Interviewer: A lone phenylalanine stands among the leucines and polar side chains of this mostly helical site. The target is a bacterial Na+-translocating membrane potential-generating system MpsC domain-containing protein, possibly just one domain of it.

Its sequence is: MAASDITRGQLERNLSQKLQAFYFEKIGRRPEKITCQFFDEKLAMVLERIITPSERLLLESQRPEFAYQLRNQLDIEMKPLLQAILEEILGTGVDTILINSDLRKDVSGIIAVLSNIPSIRDPESIPKVKREKVIASNNE

The starting design, a 93-residue minibinder, is: SDDSSLIIHMAIAKALIAYIKYLLKEAKKGDEEAKEELKKKNEAQEAPENQFDFDDAKEEIKKSDDEDLKKELRELMKELKELLEEAYEMAYN

Structure prediction before any mutation:
Amino acid sequence: MAASDITRGQLERNLSQKLQAFYFEKIGRRPEKITCQFFDEKLAMVLERIITPSERLLLESQRPEFAYQLRNQLDIEMKPLLQAILEEILGTGVDTILINSDLRKDVSGIIAVLSNIPSIRDPESIPKVKREKVIASNNE
Amino acid sequence: SDDSSLIIHMAIAKALIAYIKYLLKEAKKGDEEAKEELKKKNEAQEAPENQFDFDDAKEEIKKSDDEDLKKELRELMKELKELLEEAYEMAYN
């Protein structure tokens, strides 16, 4: 499917689904909900219910600082992985990823600054084209 | 990278090891809150696998070509398993 045939909402929904699977693969748990929104060359993501069983155990312990230390390490390890999968899905470079997690609120916030605005179809101006034309012609 | 899940398992194992060592140290000093925490954790019917996924870690070791990382994770898993066994015995003796 050509990038120009997908709306912003479709891309955001597709990204959320792929990131859910990605987190399950890498950490063994997936957030309950991932909300993605693009604005210009930036992507904002909110991940809800992020805590892992190990972090929950540590957070509820006599030494909750071990939970925060673990999350900090997980976020550090996840940055290059997020860069790679976002570049693959979006077809553009990712210049910066900012991650901040709040274990007590069970939420992570992620901002990705992209090299380019992702290609998407403007929902107000372009009718759908046949899939076979897209494959054969690529807009020639 | 290919080893990303392996490295994540190592981070989890290190955090659990530090925590279990702390609890065992305090329980050996007679800290009743630490003994209670060890007992509650084991009585919640939490298998070691529920706190650290040993099976998934073993699969990641099989996938890796980095012999140093594989060795380090294996050593962490052995230490964690021994500590969990010690914690179990401390809770019931």

How are the replacements judged?

Designer: Each is made in the best design so far and compared with it. All the structures and binding outcomes here come from computation, and none from measurement.

Interviewer: What does p.Ser4Tyr do, early in the binder's first helix?

Designer: It ranks far worse. The binder's Ser4 hydrogen-bonds to target Lys26 and rests against target Leu81, whereas the tyrosine design has no reliable predicted placement. The ring may be too bulky here.

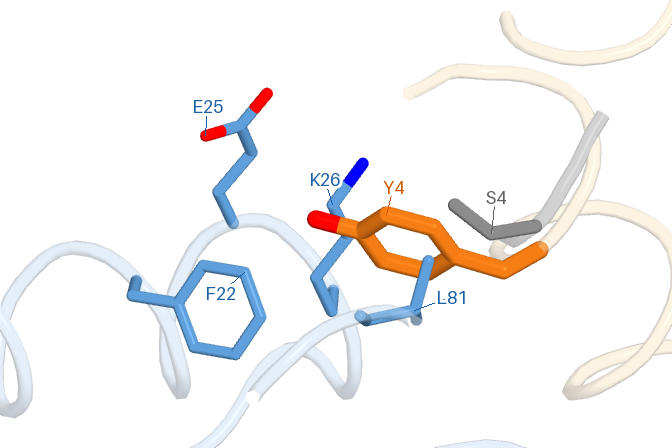
Close-up of p.Ser4Tyr laid onto the earlier design's pose, with the old side chain gray, the new one orange, and target Phe22, Glu25, Lys26 and Leu81 blue. Here and below, any dashes link polar atoms that lie close in one sampled model; the discussion ignores those that don't recur across predictions.

Interviewer: And p.Asn50Ile, in a binder loop?

Designer: That design underperforms in silico. Asn50 only grazes target Pro53, and the isoleucine version cannot be placed with confidence. So slight a contact does not explain the loss.

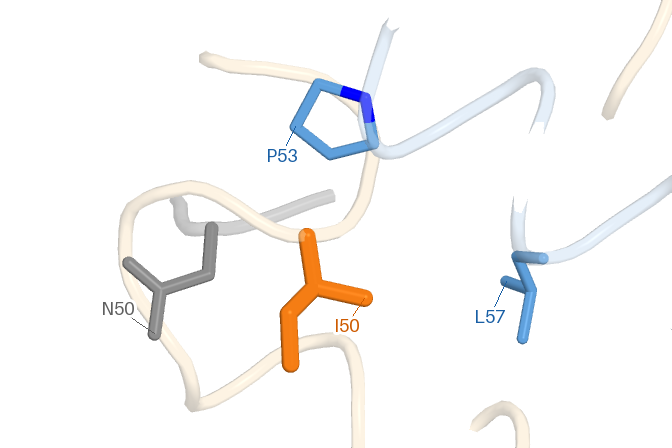
The p.Asn50Ile replacement beside target Pro53 and Leu57.

Interviewer: How does p.Glu37Arg fare, in the second helix?

Designer: Predicted affinity is lower. Glu37 lies against target Ser61 and Gln62 and hydrogen-bonds to the latter. The arginine complex is uncertain, but a longer, positive side chain plausibly suits this target loop less well.

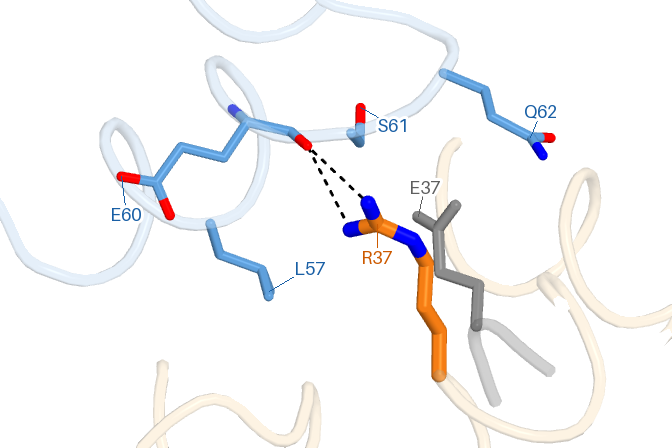
The p.Glu37Arg replacement with target Leu57, Glu60, Ser61 and Gln62.

Interviewer: What about p.Leu16Ser, in the first helix?

Designer: It is expected to be a much weaker binder. Leu16 sits against target Ser54, and with serine no dependable arrangement emerges. A small polar group probably cannot cover the surface that leucine does.

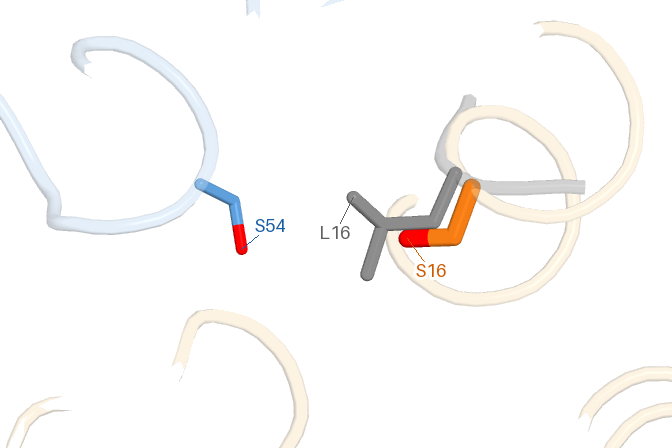
The p.Leu16Ser replacement laid onto the earlier design's pose, near target Ser54.

Interviewer: What happens with p.Gln51Ile, in the binder loop?

Designer: It ranks better and becomes the best design so far. Gln51 touches target Leu57, and its backbone hydrogen-bonds to target Ser54. Isoleucine keeps the Leu57 contact and is presumably a better partner for that nonpolar side chain. The backbone bond is absent from this model, although it needs no glutamine side chain.

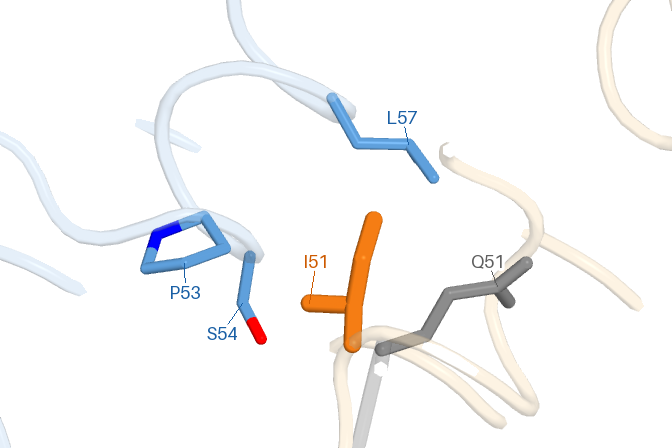
The p.Gln51Ile replacement with target Pro53, Ser54 and Leu57.

Interviewer: With Ile51 carried forward, how does p.Ser4Asn compare?

Designer: Its predicted affinity is far lower. Asparagine still meets target Leu81 but loses the hydrogen bond to target Lys26. Binder Ile8 trades target Lys26 for Glu77, and binder Ala11 gains target Gln73, while binder Ser5 and Glu37 lose their bonds to the target backbone. Even a modest enlargement seems to unsettle the wider interface.

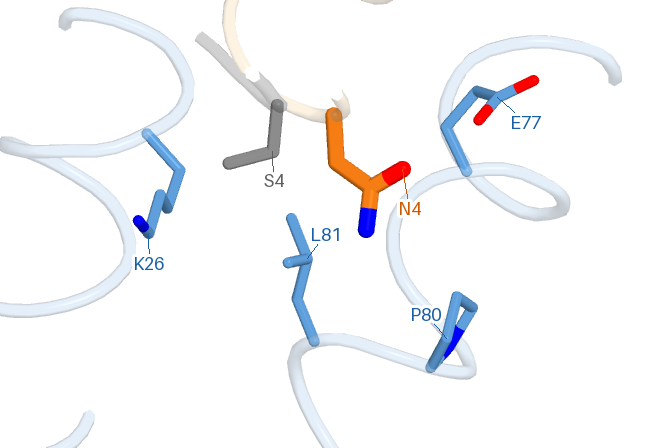
The p.Ser4Asn replacement among target Lys26, Glu77, Pro80 and Leu81.

Interviewer: And p.Tyr19Val, further along the first helix?

Designer: It underperforms badly in silico. Tyr19 spans target Leu57, Leu58, Ser61 and that lone phenylalanine, Phe66. The valine design yields no trustworthy pose, likely because so short a side chain cannot bridge this largely hydrophobic patch.

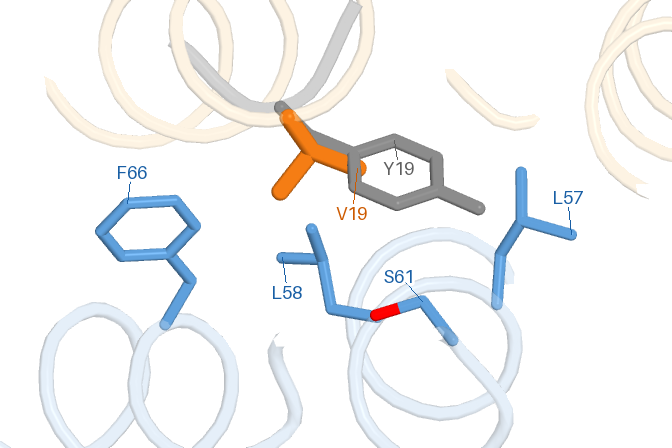
The p.Tyr19Val replacement facing target Leu57, Leu58, Ser61 and Phe66.

Interviewer: Where does p.Glu37Gln rank?

Designer: Far worse than the best design so far. Glu37 hydrogen-bonds to both the backbone and side chain of target Gln62, and with glutamine the binding geometry is unresolved. Glutamine has nearly the same shape, so together with the arginine result this suggests that the carboxylate itself matters, perhaps as a hydrogen-bond acceptor.

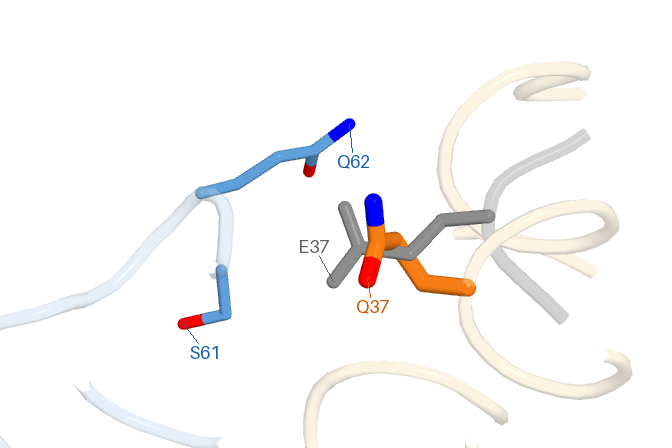
The p.Glu37Gln replacement next to target Ser61 and Gln62.

Interviewer: What comes of p.Ser4Trp?

Designer: A much weaker binder is expected. No convincing pose takes the place of serine's contacts with target Lys26 and Leu81. Tyrosine, asparagine and tryptophan are all larger than serine, which points to a need for a small hydrogen-bonding group.

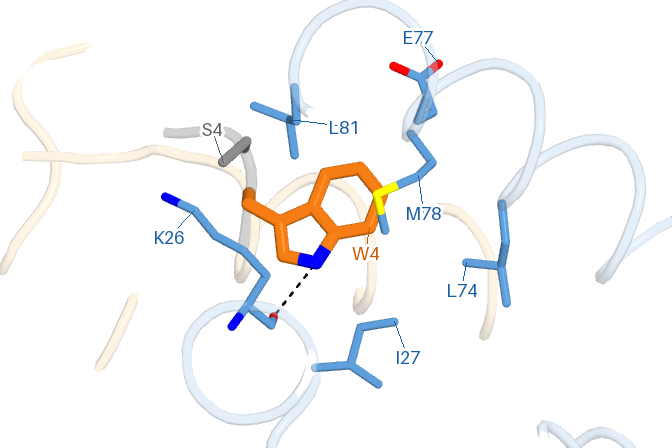
The p.Ser4Trp replacement with target Lys26, Ile27, Leu74, Glu77, Met78 and Leu81.

Interviewer: How about p.Tyr19Met?

Designer: This design ranks far worse. Tyrosine's contacts with target Leu57, Leu58, Ser61 and Phe66 give way to an uncertain placement. Both methionine and valine are hydrophobic, so the patch appears to need more than that, probably a broad aromatic ring.

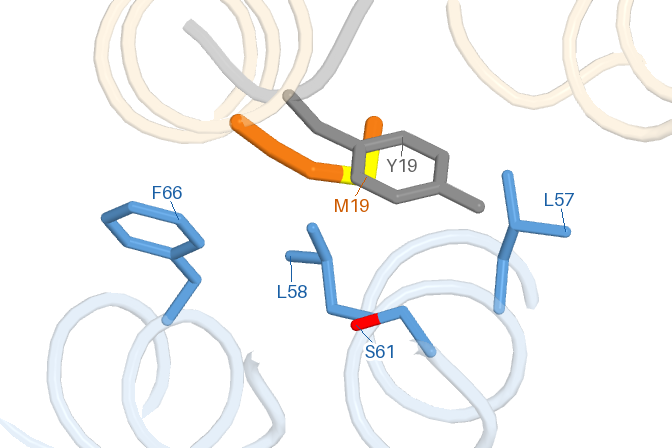
The p.Tyr19Met replacement beside target Leu57, Leu58, Ser61 and Phe66.

Interviewer: What is the result for p.Ile8Arg, in the first helix?

Designer: Predicted affinity falls sharply. Ile8 nestles against target Lys26, Ile27 and Leu74, while the arginine design has no credible docked position. Putting a charge among those nonpolar groups, and beside a lysine, is likely to be costly.

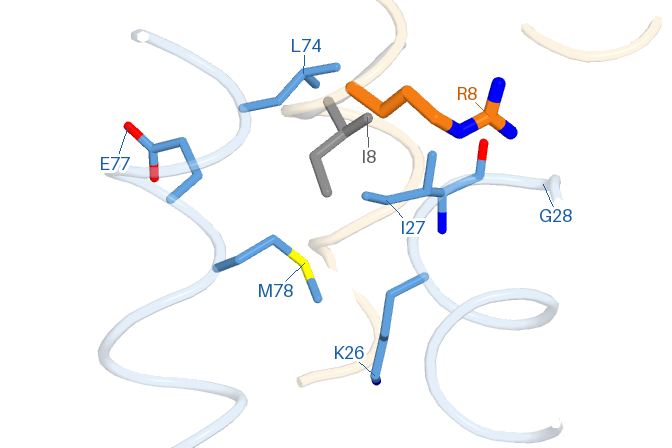
The p.Ile8Arg replacement near target Lys26, Ile27, Leu74 and Glu77.

Interviewer: And p.Ala11Ile, a turn further along?

Designer: It outperforms the best design so far in silico and is kept. Ala11 scarcely reaches target Leu70 and Gln73, whereas isoleucine lies against target Gln73 and Glu77. The added reach may outweigh some apparent costs: binder Ile8 and Ile12 lose target Leu74 and Leu70, respectively, and binder Asp2 approaches the similarly charged target Glu25.

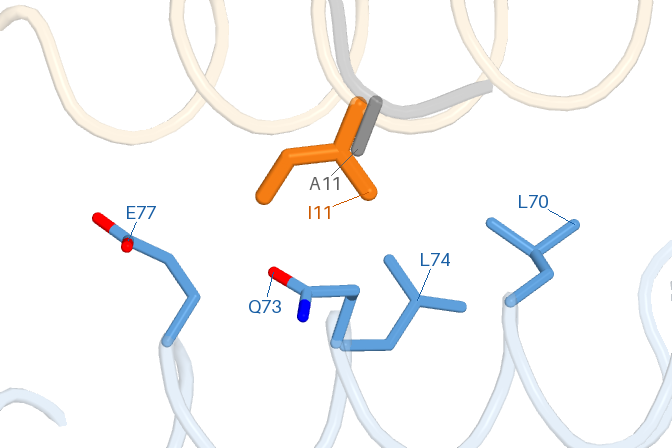
The p.Ala11Ile replacement with target Leu70, Gln73, Leu74 and Glu77.

Interviewer: With Ile11 and Ile51 in the binder, what does p.Ser5Lys do?

Designer: The ranking is about the same, so serine stays. Ser5, in the first helix, hydrogen-bonds to the backbone of target Glu25, while lysine leans on target Glu25 and Lys26. Binder Pro48 gains target Leu57, and binder Ile51 gains target Pro53 but loses a backbone bond to target Ser54, present again in the parent model. These exchanges may simply cancel.

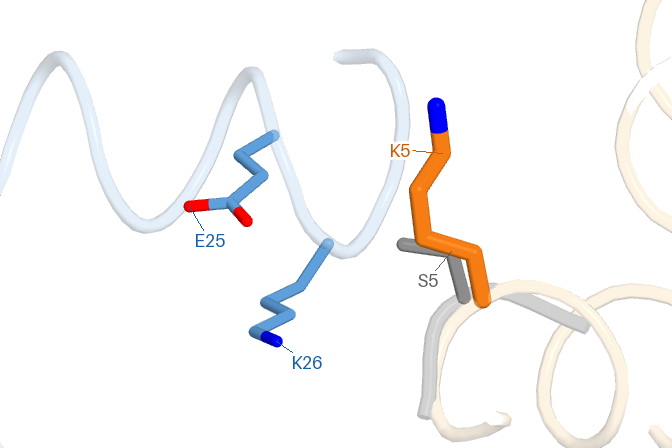
The p.Ser5Lys replacement alongside target Glu25 and Lys26.

Interviewer: How does p.Ala18Lys fare, in the same helix?

Designer: Predicted affinity is higher, and Lys18 is carried forward. Alanine only brushes target Phe66. Lysine lies against that ring and hydrogen-bonds to target Gln69, so both its hydrocarbon stem and its amino tip seem useful.

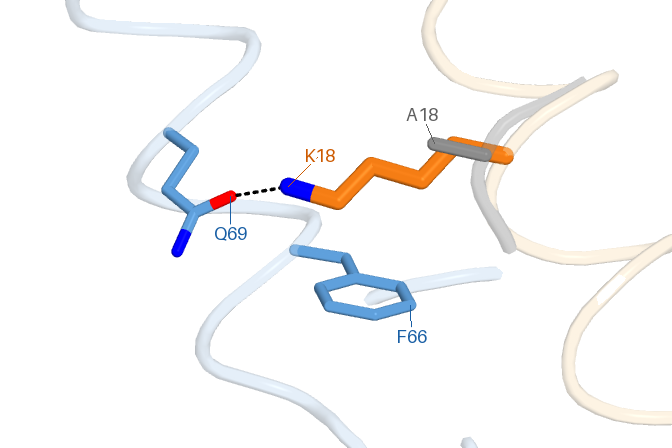
The p.Ala18Lys replacement with target Phe66 and Gln69.

Interviewer: What about p.Ser5Gln?

Designer: It performs about equally in silico and is not kept. In the current model Ser5 touches target Lys26 and bonds to its backbone, while glutamine bonds to the backbone of target Glu25. With lysine also level, this position appears to accept varied polar side chains.

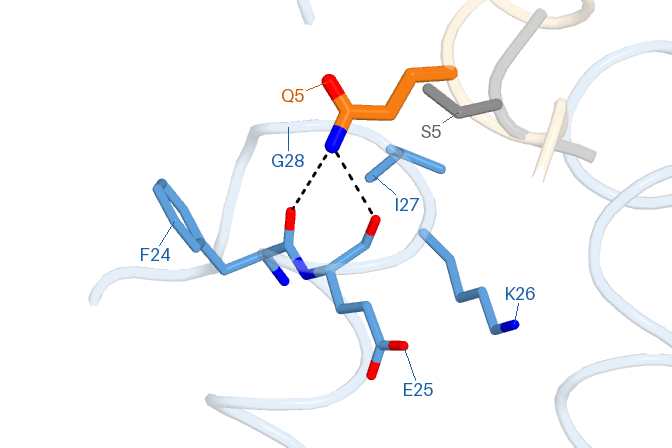
The p.Ser5Gln replacement beside the target stretch from Phe24 to Gly28.

Interviewer: And p.Lys41Ala, in the second helix?

Designer: It is expected to be a stronger binder and becomes the best design so far. Lys41 rests on target Leu57, which alanine hardly reaches. Elsewhere, binder Ile8 gains target Glu77 and binder Ile51 gains target Pro53 and Ser54, although backbone hydrogen bonds from binder Glu33 and Ile51 disappear. Removing a charge beside a leucine may let the neighboring surfaces settle together.

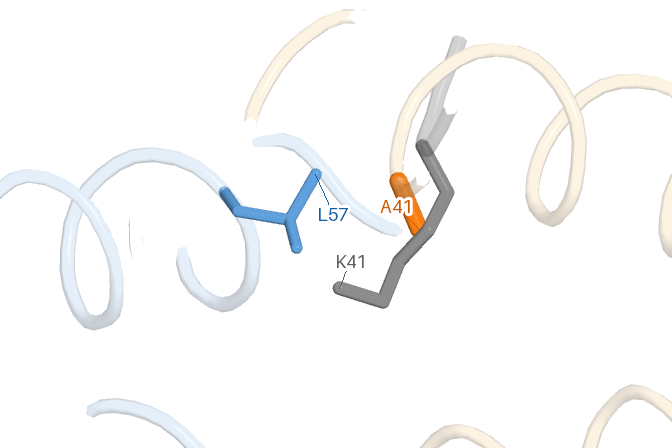
The p.Lys41Ala replacement opposite target Leu57.

Interviewer: From there, what does p.Ala41Leu give?

Designer: Predicted affinity is essentially unchanged, so alanine remains. Leucine restores fuller contact with target Leu57, and binder Ile51 regains its backbone bond, but binder Ile8 and Leu16 lose target Glu77 and Ser54, respectively. Since leucine matches alanine, the earlier gain probably owes more to removing lysine than to small size.

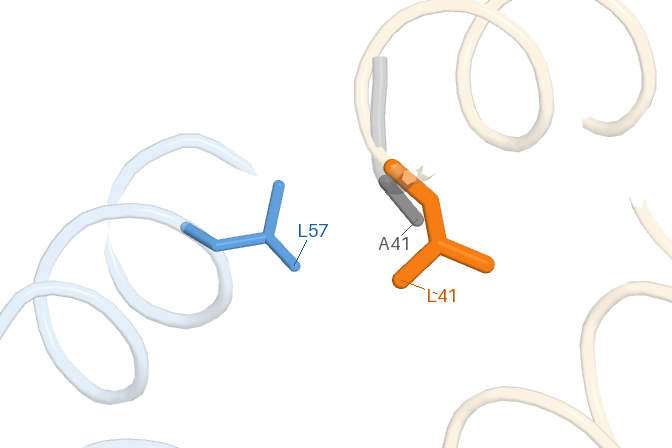
The p.Ala41Leu replacement next to target Leu57.

Interviewer: How does p.Ile11Lys compare?

Designer: It ranks about level, and Ile11 is retained. Lysine keeps the contacts with target Gln73 and Glu77, adding a hydrogen bond to the first and a salt bridge to the second. The cost of taking those polar groups out of water may offset the new bonds. What both side chains offer over alanine is reach.

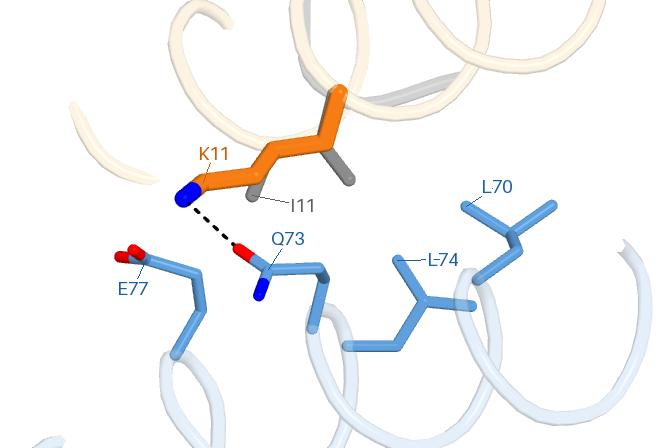
The p.Ile11Lys replacement among target Leu70, Gln73, Leu74 and Glu77.

Interviewer: And p.Ala15Ile, in the middle of the first helix?

Designer: It is expected to bind about as well, so alanine stays. Ala15 touches target Leu70, and isoleucine adds target Phe66 and Gln69. However, binder Lys18 loses its hydrogen bond to that glutamine, suggesting that the two binder side chains compete for the same surface.

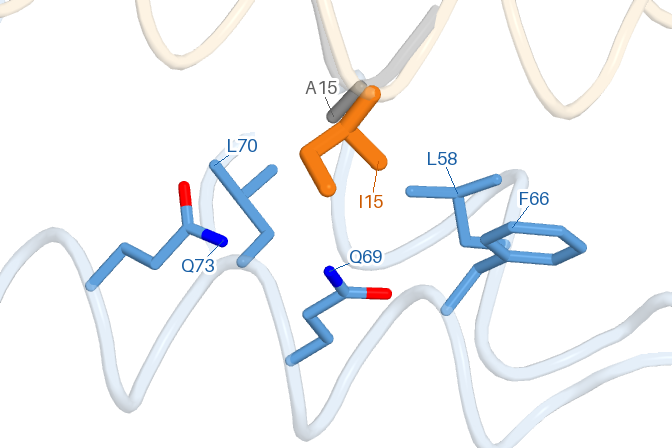
The p.Ala15Ile replacement with target Leu58, Phe66, Gln69, Leu70 and Gln73.

Interviewer: Which design is best overall?

Designer: The one combining p.Ala11Ile, p.Ala18Lys, p.Lys41Ala and p.Gln51Ile. It ranks far better than the start, and its interface is predicted with confidence.

Its sequence is: SDDSSLIIHMIIAKALIKYIKYLLKEAKKGDEEAKEELKKANEAQEAPENIFDFDDAKEEIKKSDDEDLKKELRELMKELKELLEEAYEMAYN

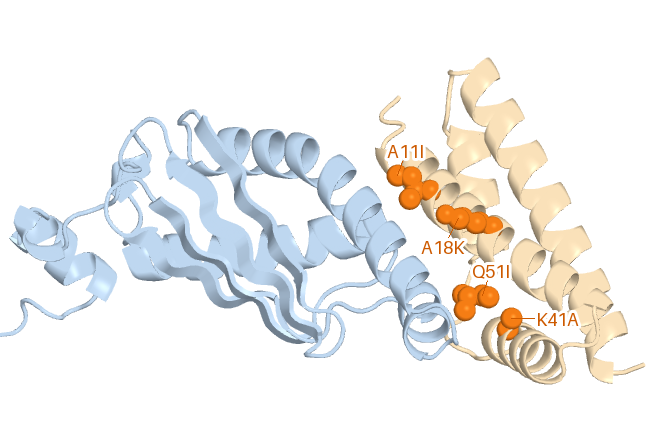
The whole final complex, with the target pale blue, the binder pale orange and the side chains that differ from the start as orange spheres.

Interviewer: So what does this target want from a binder?

Designer: The predictions favor a first helix with a small, hydrogen-bonding Ser4 at target Lys26, hydrophobic Ile8 and Leu16 at target Ile27 and Ser54, and aromatic Tyr19 across target Leu57, Leu58 and Phe66. Binder position 11 does best with enough length to reach target Gln73 and Glu77, from either isoleucine or lysine, and binder Lys18 suits target Phe66 and Gln69. Beyond that helix, they favor the binder's Glu37 carboxylate at target Gln62, with nonpolar binder residues around target Leu57: isoleucine at 51, and alanine or leucine at 41.

Within the binder, the predictions argue against enlarging Ser4, putting arginine at 8, shrinking Leu16 to serine, removing the ring at 19 or the acid at 37, and putting isoleucine at 50. Positions 5 and 15 tolerate the replacements tried, but extra contacts there bring no predicted gain.